The target is a YopX protein domain-containing protein from Herelleviridae.

Target sequence: MEFSEAMDALLDGNKVRQIYWWDNYYIMIGSHDHIIDSLGNIYTIDKTDLMLSWELYQSKVTVGTLLSYYGSQYRVVFNKKGKLDIVNTKTWGVFIGDIHMDKIDDTIKSLGMEVINDGSTD

Starting minibinder: GEEEVKEELSEIMSRLEKNPKDEEAKDRLLDVVEENPEYFPELTEPVKAVKIDPPQNPKEFSLVKLGVMEWLKALN

Predicted starting complex, target first:
């Protein structure tokens, strides 16, 4: 989609990104009607946004996502710091903790964990 | 020469249009720009930033992509 369509989607409450950005980087509307990026910084529109192509940001990994790793089942949850923990569903122990939201997909991929349930509401 | 750089960058841009996730094409884009600073003097620092830590420098990649696009457009 182009800039104008991406901004319509942004104002509707969606996360959007330029299609060439590396994984997990996106922008959204923040609490004071600022545009913020997935790193938590204020995002300022420039010529690259106007001239390059956009897409909706969709992550398969969200809070509540189930993962499989070496015969064990895990779940992605928020911790009290607002970061993500991967917890074992049988022991409730934290397997890997304090993962930034923009690093969760890379962390799962690098370890070779398999997504069982991608956070579908069904 | 300039024509050879134009042809390679045009191929790279075509690959990125077909598959925005083509990481080899992104790496080649950065390499060609870095190897030809006489055509892209304003992109030298953005390319360095992207090659060091791409996830932390998304706008720098956008600057490189746009700068190459505009350069190719000016030659046509």
């Amino acid at each position: 989609m182009e800039f104008s369509e991406a901004m319509d989607a942004l104002l509707d409450g969606n996360k959007v990104r330029q299609i060439y950005w590396w994984d997990n980087y996106y922008i959204m509307i923040g609490s004071h009607d600022h545009i913020i990026d997935s790193l938590g910084n204020i995002y300022t529109i420039d010529k690259t946004d106007l001239m390059l192509s956009w897409e909706l940001y969709q992550s398969k990994v969200t809070v509540g996502t189930l993962l499989s790793y070496y015969g064990s089942q895990y779940r992605v949850v928020f911790n009290k710091k607002g970061k993500l923990d991967i917890v074992n569903t049988k022991t409730w122990g934290v397997f890997i903790g304090d993962i930034h939201m923009d690093k969760i997909d890379d962390t799962i991929k690098s370890l070779g964990m398999e997504v069982i349930n991608d956070g579908s509401t069904d | 020469g300039e024509e050879e750089v134009k042809e390679e960058l045009s191929e790279i841009m075509s690959r990125l249009e077909k598959n925005p996730k083509d990481e080899e094409a992104k790496d080649r884009l950065l390499d060609v720009v870095e190897e030809n600073p006489e055509y892209f003097p304003e992109l030298t620092e953005p390319v360095k930033a992207v090659k060091i830590d791409p996830p932390q420098n998304p706008k720098e990649f956008s600057l490189v992509k746009l700068g190459v696009m505009e350069w190719l457009k000016a030659l046509n």

Every structure and outcome we discuss is inferred from a computational model, not measured.

## Trial 1: P55→A, K65→L

We begin with P55→A in a binder loop and K65→L in helix 4, which together are predicted to improve binding. Leucine lies against the target's Y20 and L52, as lysine did, and may suit these hydrophobic neighbours better. Alanine adds only a graze of target L39. We cannot separate the edits, and both enter the template, our running best design.

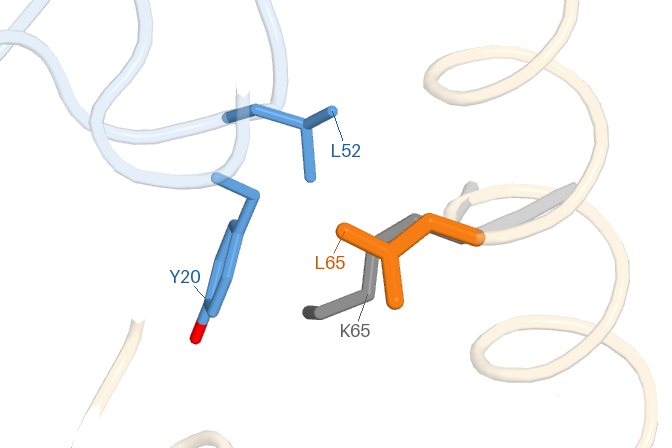
K65→L beside target Y20 and L52, with the old side chain gray, the new one orange and target residues blue. Dashes in these pictures mark polar contacts in a single prediction; a bond that most other predictions lack is treated as absent in the text.

## Trial 2: P54→R

With P54→R in the same loop, computed binding goes up. Arginine keeps proline's contact with target W22 and adds a salt bridge to target D23, a likely source of the gain. It joins the template.

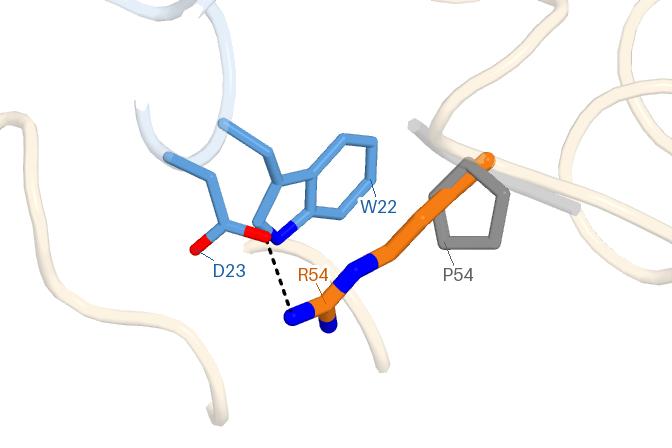
P54→R with target W22 and D23.

## Trial 3: F61→W

F61→W, in helix 4, is predicted to leave binding about the same. Phenylalanine rests on target Y20 and W22, whereas tryptophan rests on W21 and W22 and hydrogen-bonds to the Y20 backbone. The trade seems even, and the template keeps phenylalanine.

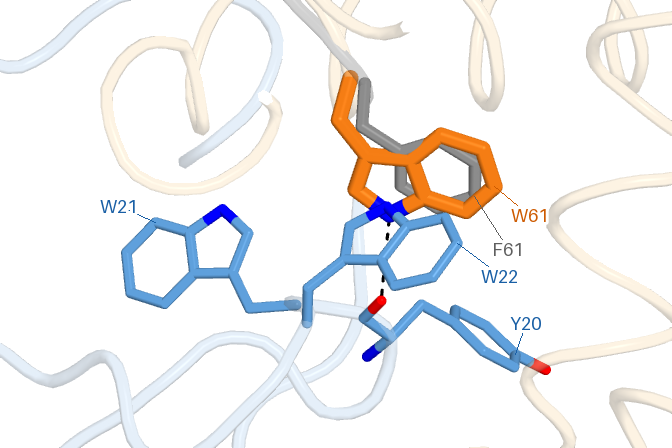
F61→W with target Y20, W21 and W22.

## Trial 4: D27→N, F61→W, L63→S

Now F61→W returns with D27→N in helix 2 and L63→S in helix 4, a combination expected to enhance affinity. Tryptophan repeats its contacts, position 27 still only brushes target W22, and serine largely gives up leucine's contact with target T48. Binder K26 gains a hydrogen bond to the target's W21 backbone, while binder P58 lets go of W21.

Since tryptophan alone is neutral, one or both companions presumably matter, though their own contacts don't show how. All three enter the template.

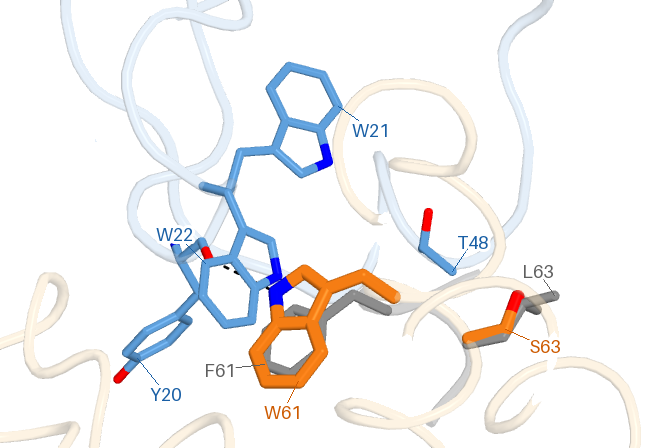
F61→W and L63→S with target Y20, W21, W22 and T48.

## Trial 5: R54→L, M69→D

Pairing R54→L in the loop with M69→D in helix 4 is predicted to impair binding severely. Leucine still meets target W22 but cannot replace arginine's salt bridge to D23. Aspartate loses methionine's hydrophobic contact with target L52. Either loss could be responsible, and the template stands.

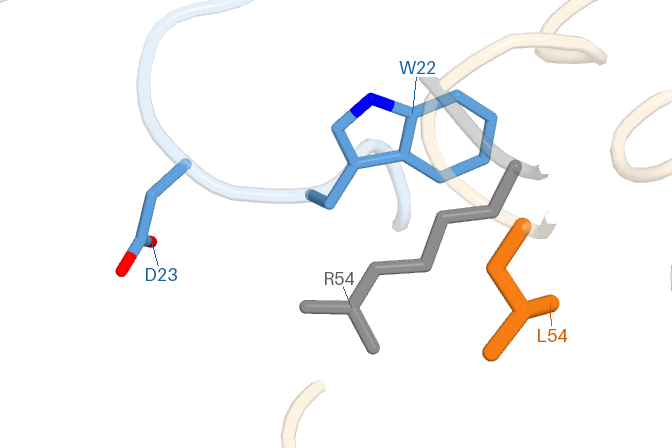
R54→L with target W22 and D23.

## Trial 6: L16→D

In helix 1, L16→D sends computed binding sharply down. Both side chains lie against target Y20, but holding a carboxylate against an aromatic ring probably costs it favorable contact with water. Binder K26 also loses its bond to target W21. We keep leucine.

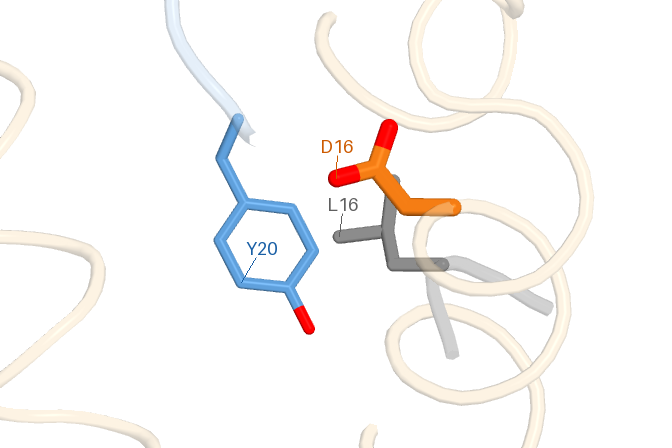
L16→D beside target Y20.

## Trial 7: E17→I, W61→L

With E17→I in helix 1 and W61→L in helix 4, we expect a much weaker binder. Position 17 only skims target Y20 either way. Leucine retains target W22 but loses tryptophan's contact with W21 and its bond to the Y20 backbone, suggesting it fills this site poorly. Neither edit stays.

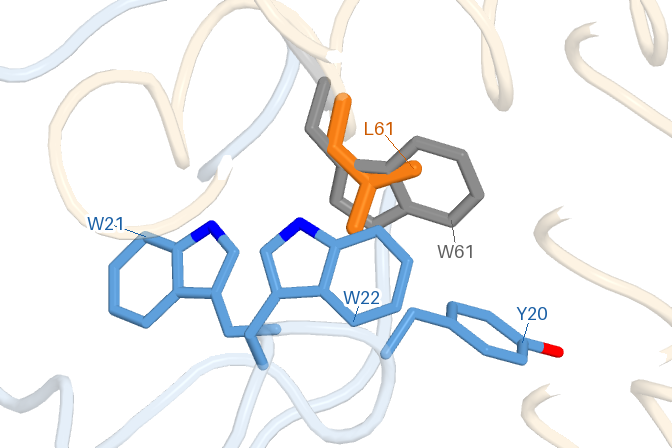
W61→L with target Y20, W21 and W22.

## Trial 8: R54→Y, S62→L

R54→Y in the loop and S62→L in helix 4 are together predicted to be very harmful. No reliable pose emerges, so we reason from the unchanged template. Tyrosine lacks the charge to pair with target D23, and leucine cannot make serine's hydrogen bonds to target Q18 and W21.

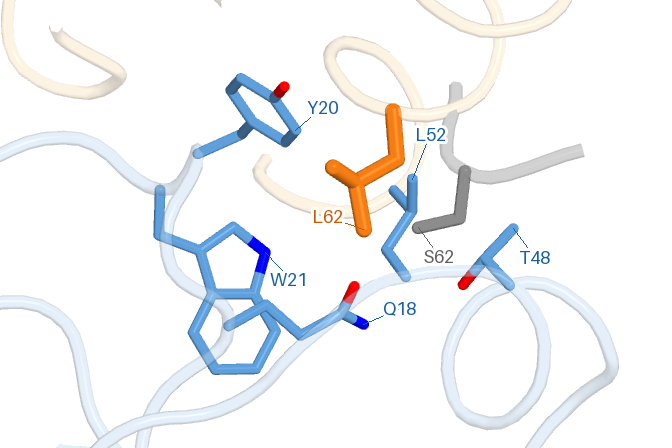
S62→L among target Q18, Y20, W21, T48 and L52.

## Trial 9: K26→T

On its own, K26→T in helix 2 is expected to reduce affinity greatly, and the binder's placement becomes uncertain. Lysine lies against target W22 and hydrogen-bonds to the backbone of Y20 and W21. Threonine is probably too short to do that, so lysine remains.

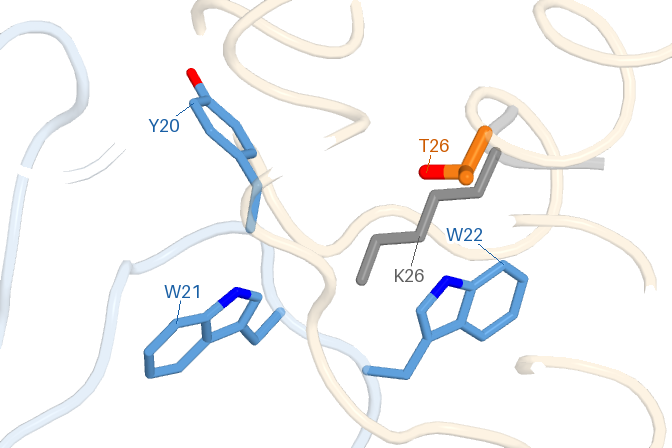
K26→T laid onto the template's pose, with target Y20, W21 and W22.

## Trial 10: N27→W, K59→S

Combine N27→W in helix 2 with K59→S in helix 4, and computed binding falls steeply. Neither new residue holds a lasting target contact. Asparagine only brushed target W22, but lysine formed salt bridges with target D46 and D49 and hydrogen bonds with Y43 and the T44 backbone. Losing that network is the likelier cause. Both edits are dropped.

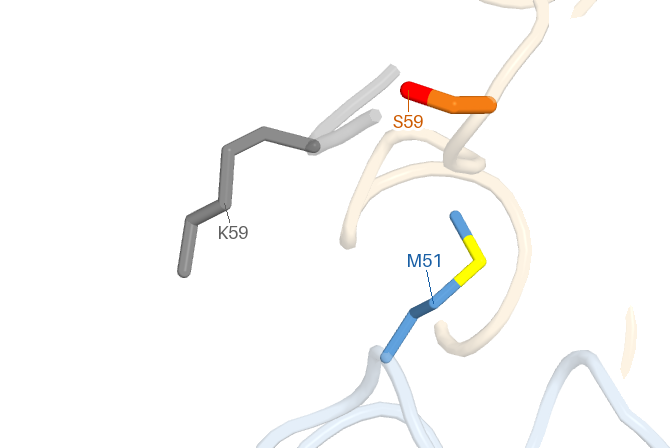
K59→S near target M51, with the old binder laid onto the new pose.

## Trial 11: K26→I, W61→L

K26→I in helix 2 plus W61→L in helix 4 is predicted to impair binding badly. There is no trustworthy pose, but both template residues hydrogen-bond to the target's Y20 backbone, which neither aliphatic side chain can do. The template is unchanged.

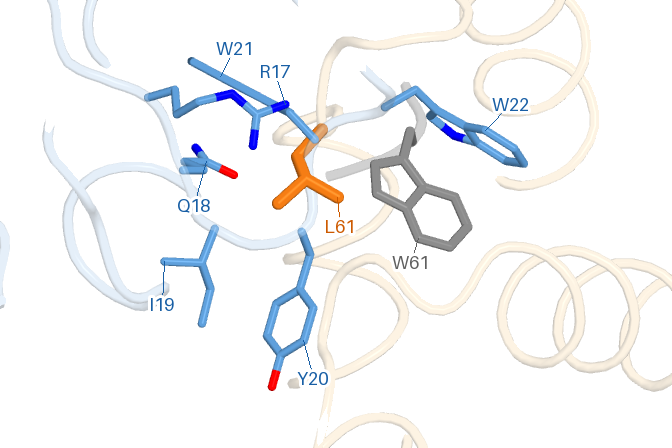
W61→L laid onto the template's pose, with target R17 through W22.

## Trial 12: E17→M, P58→L

Next come E17→M in helix 1 and P58→L in helix 4, and expected affinity drops a long way. Position 17 still just grazes target Y20. Leucine keeps proline's contact with target Y25 and adds W21, yet binder L66 and E70 both lose target K47. Perhaps the helix sits differently without proline. We keep neither edit.

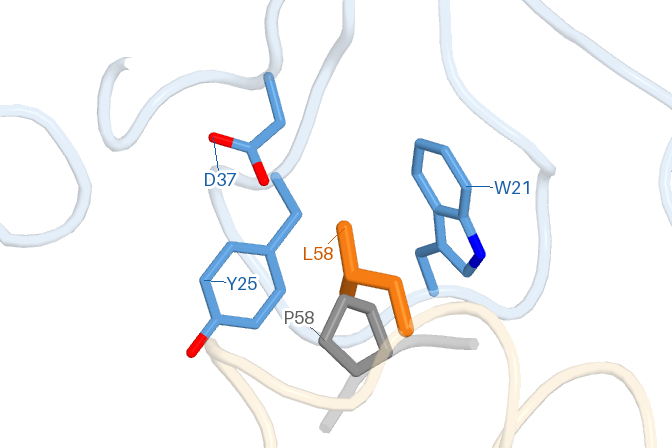
P58→L with target W21, Y25 and D37.

## Trial 13: E23→M, P58→L, L65→D

A design with E23→M in helix 2 and P58→L and L65→D in helix 4 is expected to be a far weaker binder. Its pose is unresolved. Methionine would remove a like charge near target D23, but aspartate would put a charge where leucine meets target Y20. That, or replacing proline, may outweigh any relief. The template stands.

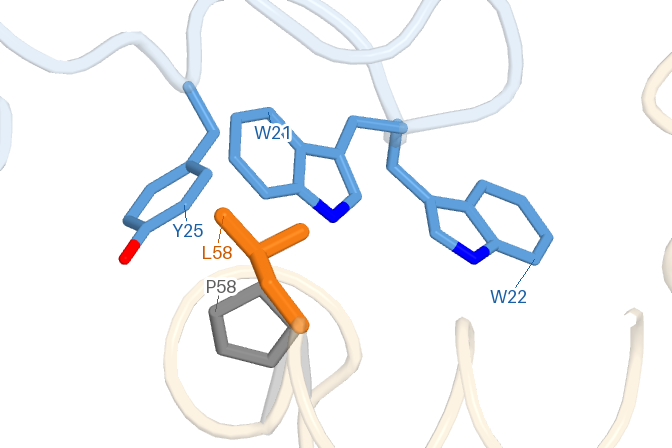
P58→L laid onto the template's pose, with target W21, W22 and Y25.

## Trial 14: R54→I, L66→S

After R54→I in the loop and L66→S in helix 4, computed binding goes far down. Isoleucine loses the salt bridge to target D23 and scarcely reaches W22. Where leucine covered target K47, T48 and M51, serine meets only M51. Both losses plausibly contribute, and neither edit is kept.

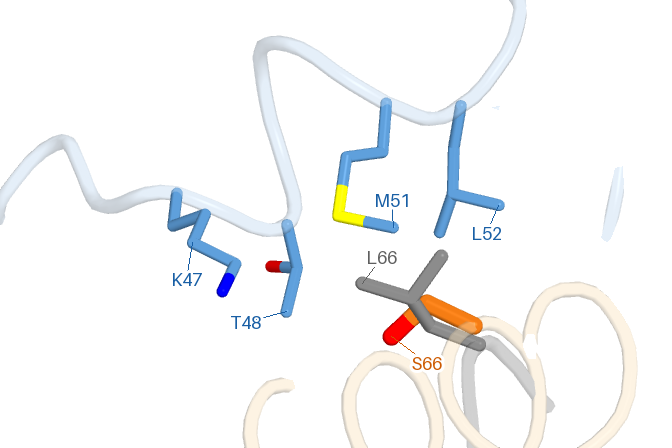
L66→S with target K47, T48, M51 and L52.

## Trial 15: E17→K, K26→I, L66→I

E17→K, K26→I and L66→I, in helices 1, 2 and 4, are jointly predicted to be highly harmful and are set aside. Without a dependable pose we cannot divide the blame, though losing binder K26's bonds to the target backbone fits trial 9.

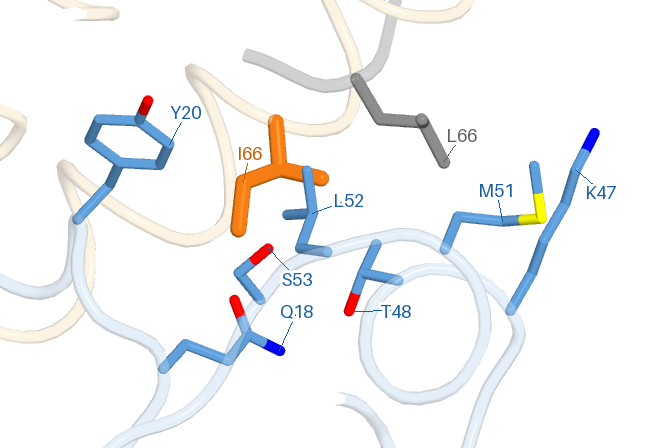
L66→I laid onto the template's pose, with target residues including K47, T48 and M51.

## Trial 16: E17→F

E17→F alone, in helix 1, is expected to reduce affinity drastically, leaving the pose in doubt. Glutamate makes only glancing contact with target Y20 in the template, so the contacts don't explain this. Glutamate stays.

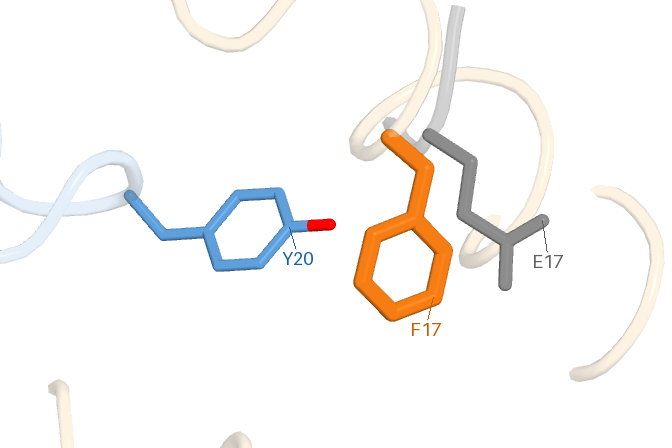
E17→F laid onto the template's pose, beside target Y20.

## Trial 17: A55→P, W61→F, L65→K

A55→P in the loop, with W61→F and L65→K in helix 4, restores three starting residues and is predicted to impair binding greatly. Positions 55 and 65 keep their contacts, but phenylalanine cannot make tryptophan's bond to the target's Y20 backbone. Binder K26 also loses its bond to target W21, and binder R54 its bridge to target D23, suggesting these interactions support one another. We retain the template.

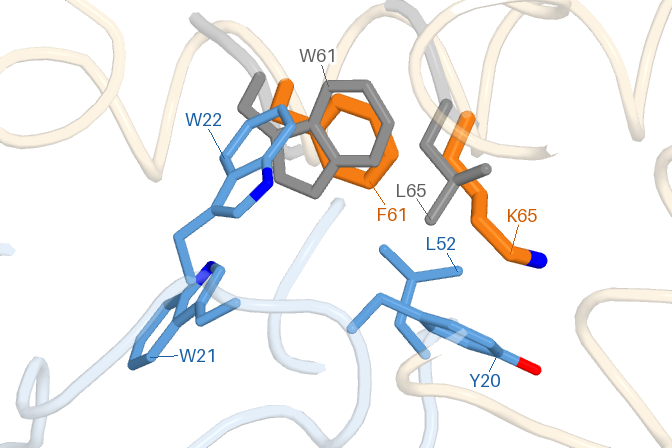
W61→F and L65→K with target Y20, W21, W22 and L52.

## Trial 18: S62→H

With S62→H in helix 4, computed binding plunges, and no reliable pose is found. Serine nestles against target T48 while hydrogen-bonding to Q18 and W21. Histidine can hydrogen-bond too, so its bulk is the likelier problem. Serine stays.

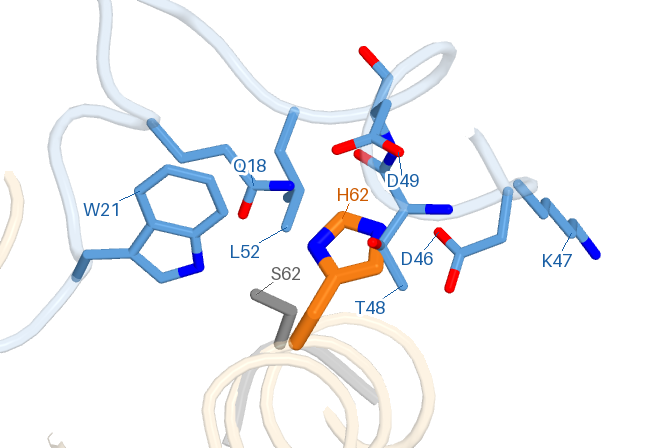
S62→H laid onto the template's pose, with target residues including Q18, W21 and T48.

## What the predictions favor

The best design is the template from trial 4, carrying D27→N, P54→R, P55→A, F61→W, L63→S and K65→L. It is predicted to bind far better than the start, with a confidently modelled interface.

Final sequence: GEEEVKEELSEIMSRLEKNPKDEEAKNRLLDVVEENPEYFPELTEPVKAVKIDRAQNPKEWSSVLLGVMEWLKALN

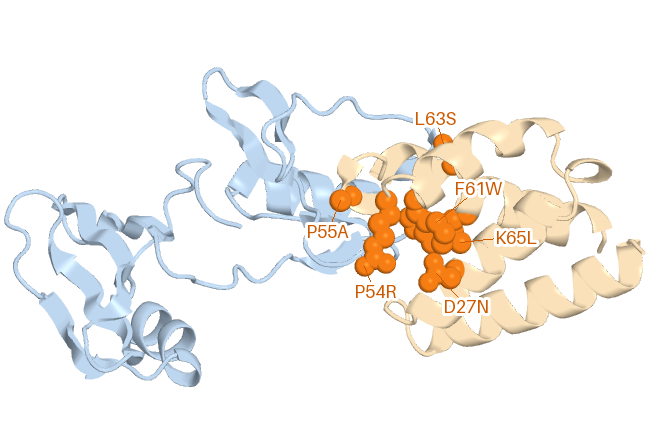
The final complex, with the target pale blue, the binder pale orange and side chains that differ from the start as orange spheres.

Around the target's loop from Y20 to D23, the predictions favor a binder that both covers the aromatic rings and bonds to the backbone. That means lysine at 26 and, alongside the other retained edits, tryptophan at 61. Leucines at 16 and 65 lie against target Y20, while arginine at 54 pairs with target D23.

Along binder helix 4, they favor a small hydrogen-bonding serine at 62. Combined edits also point, less directly, to proline at 58, lysine at 59 facing target D46 and D49, and hydrophobic residues at 66 and 69 against target M51 and L52.

They argue against aspartate at hydrophobic contacts, bulk at binder position 62, shortening the binder's K26, R54 or K59, and assuming that a lightly touching residue such as its E17 is free to change.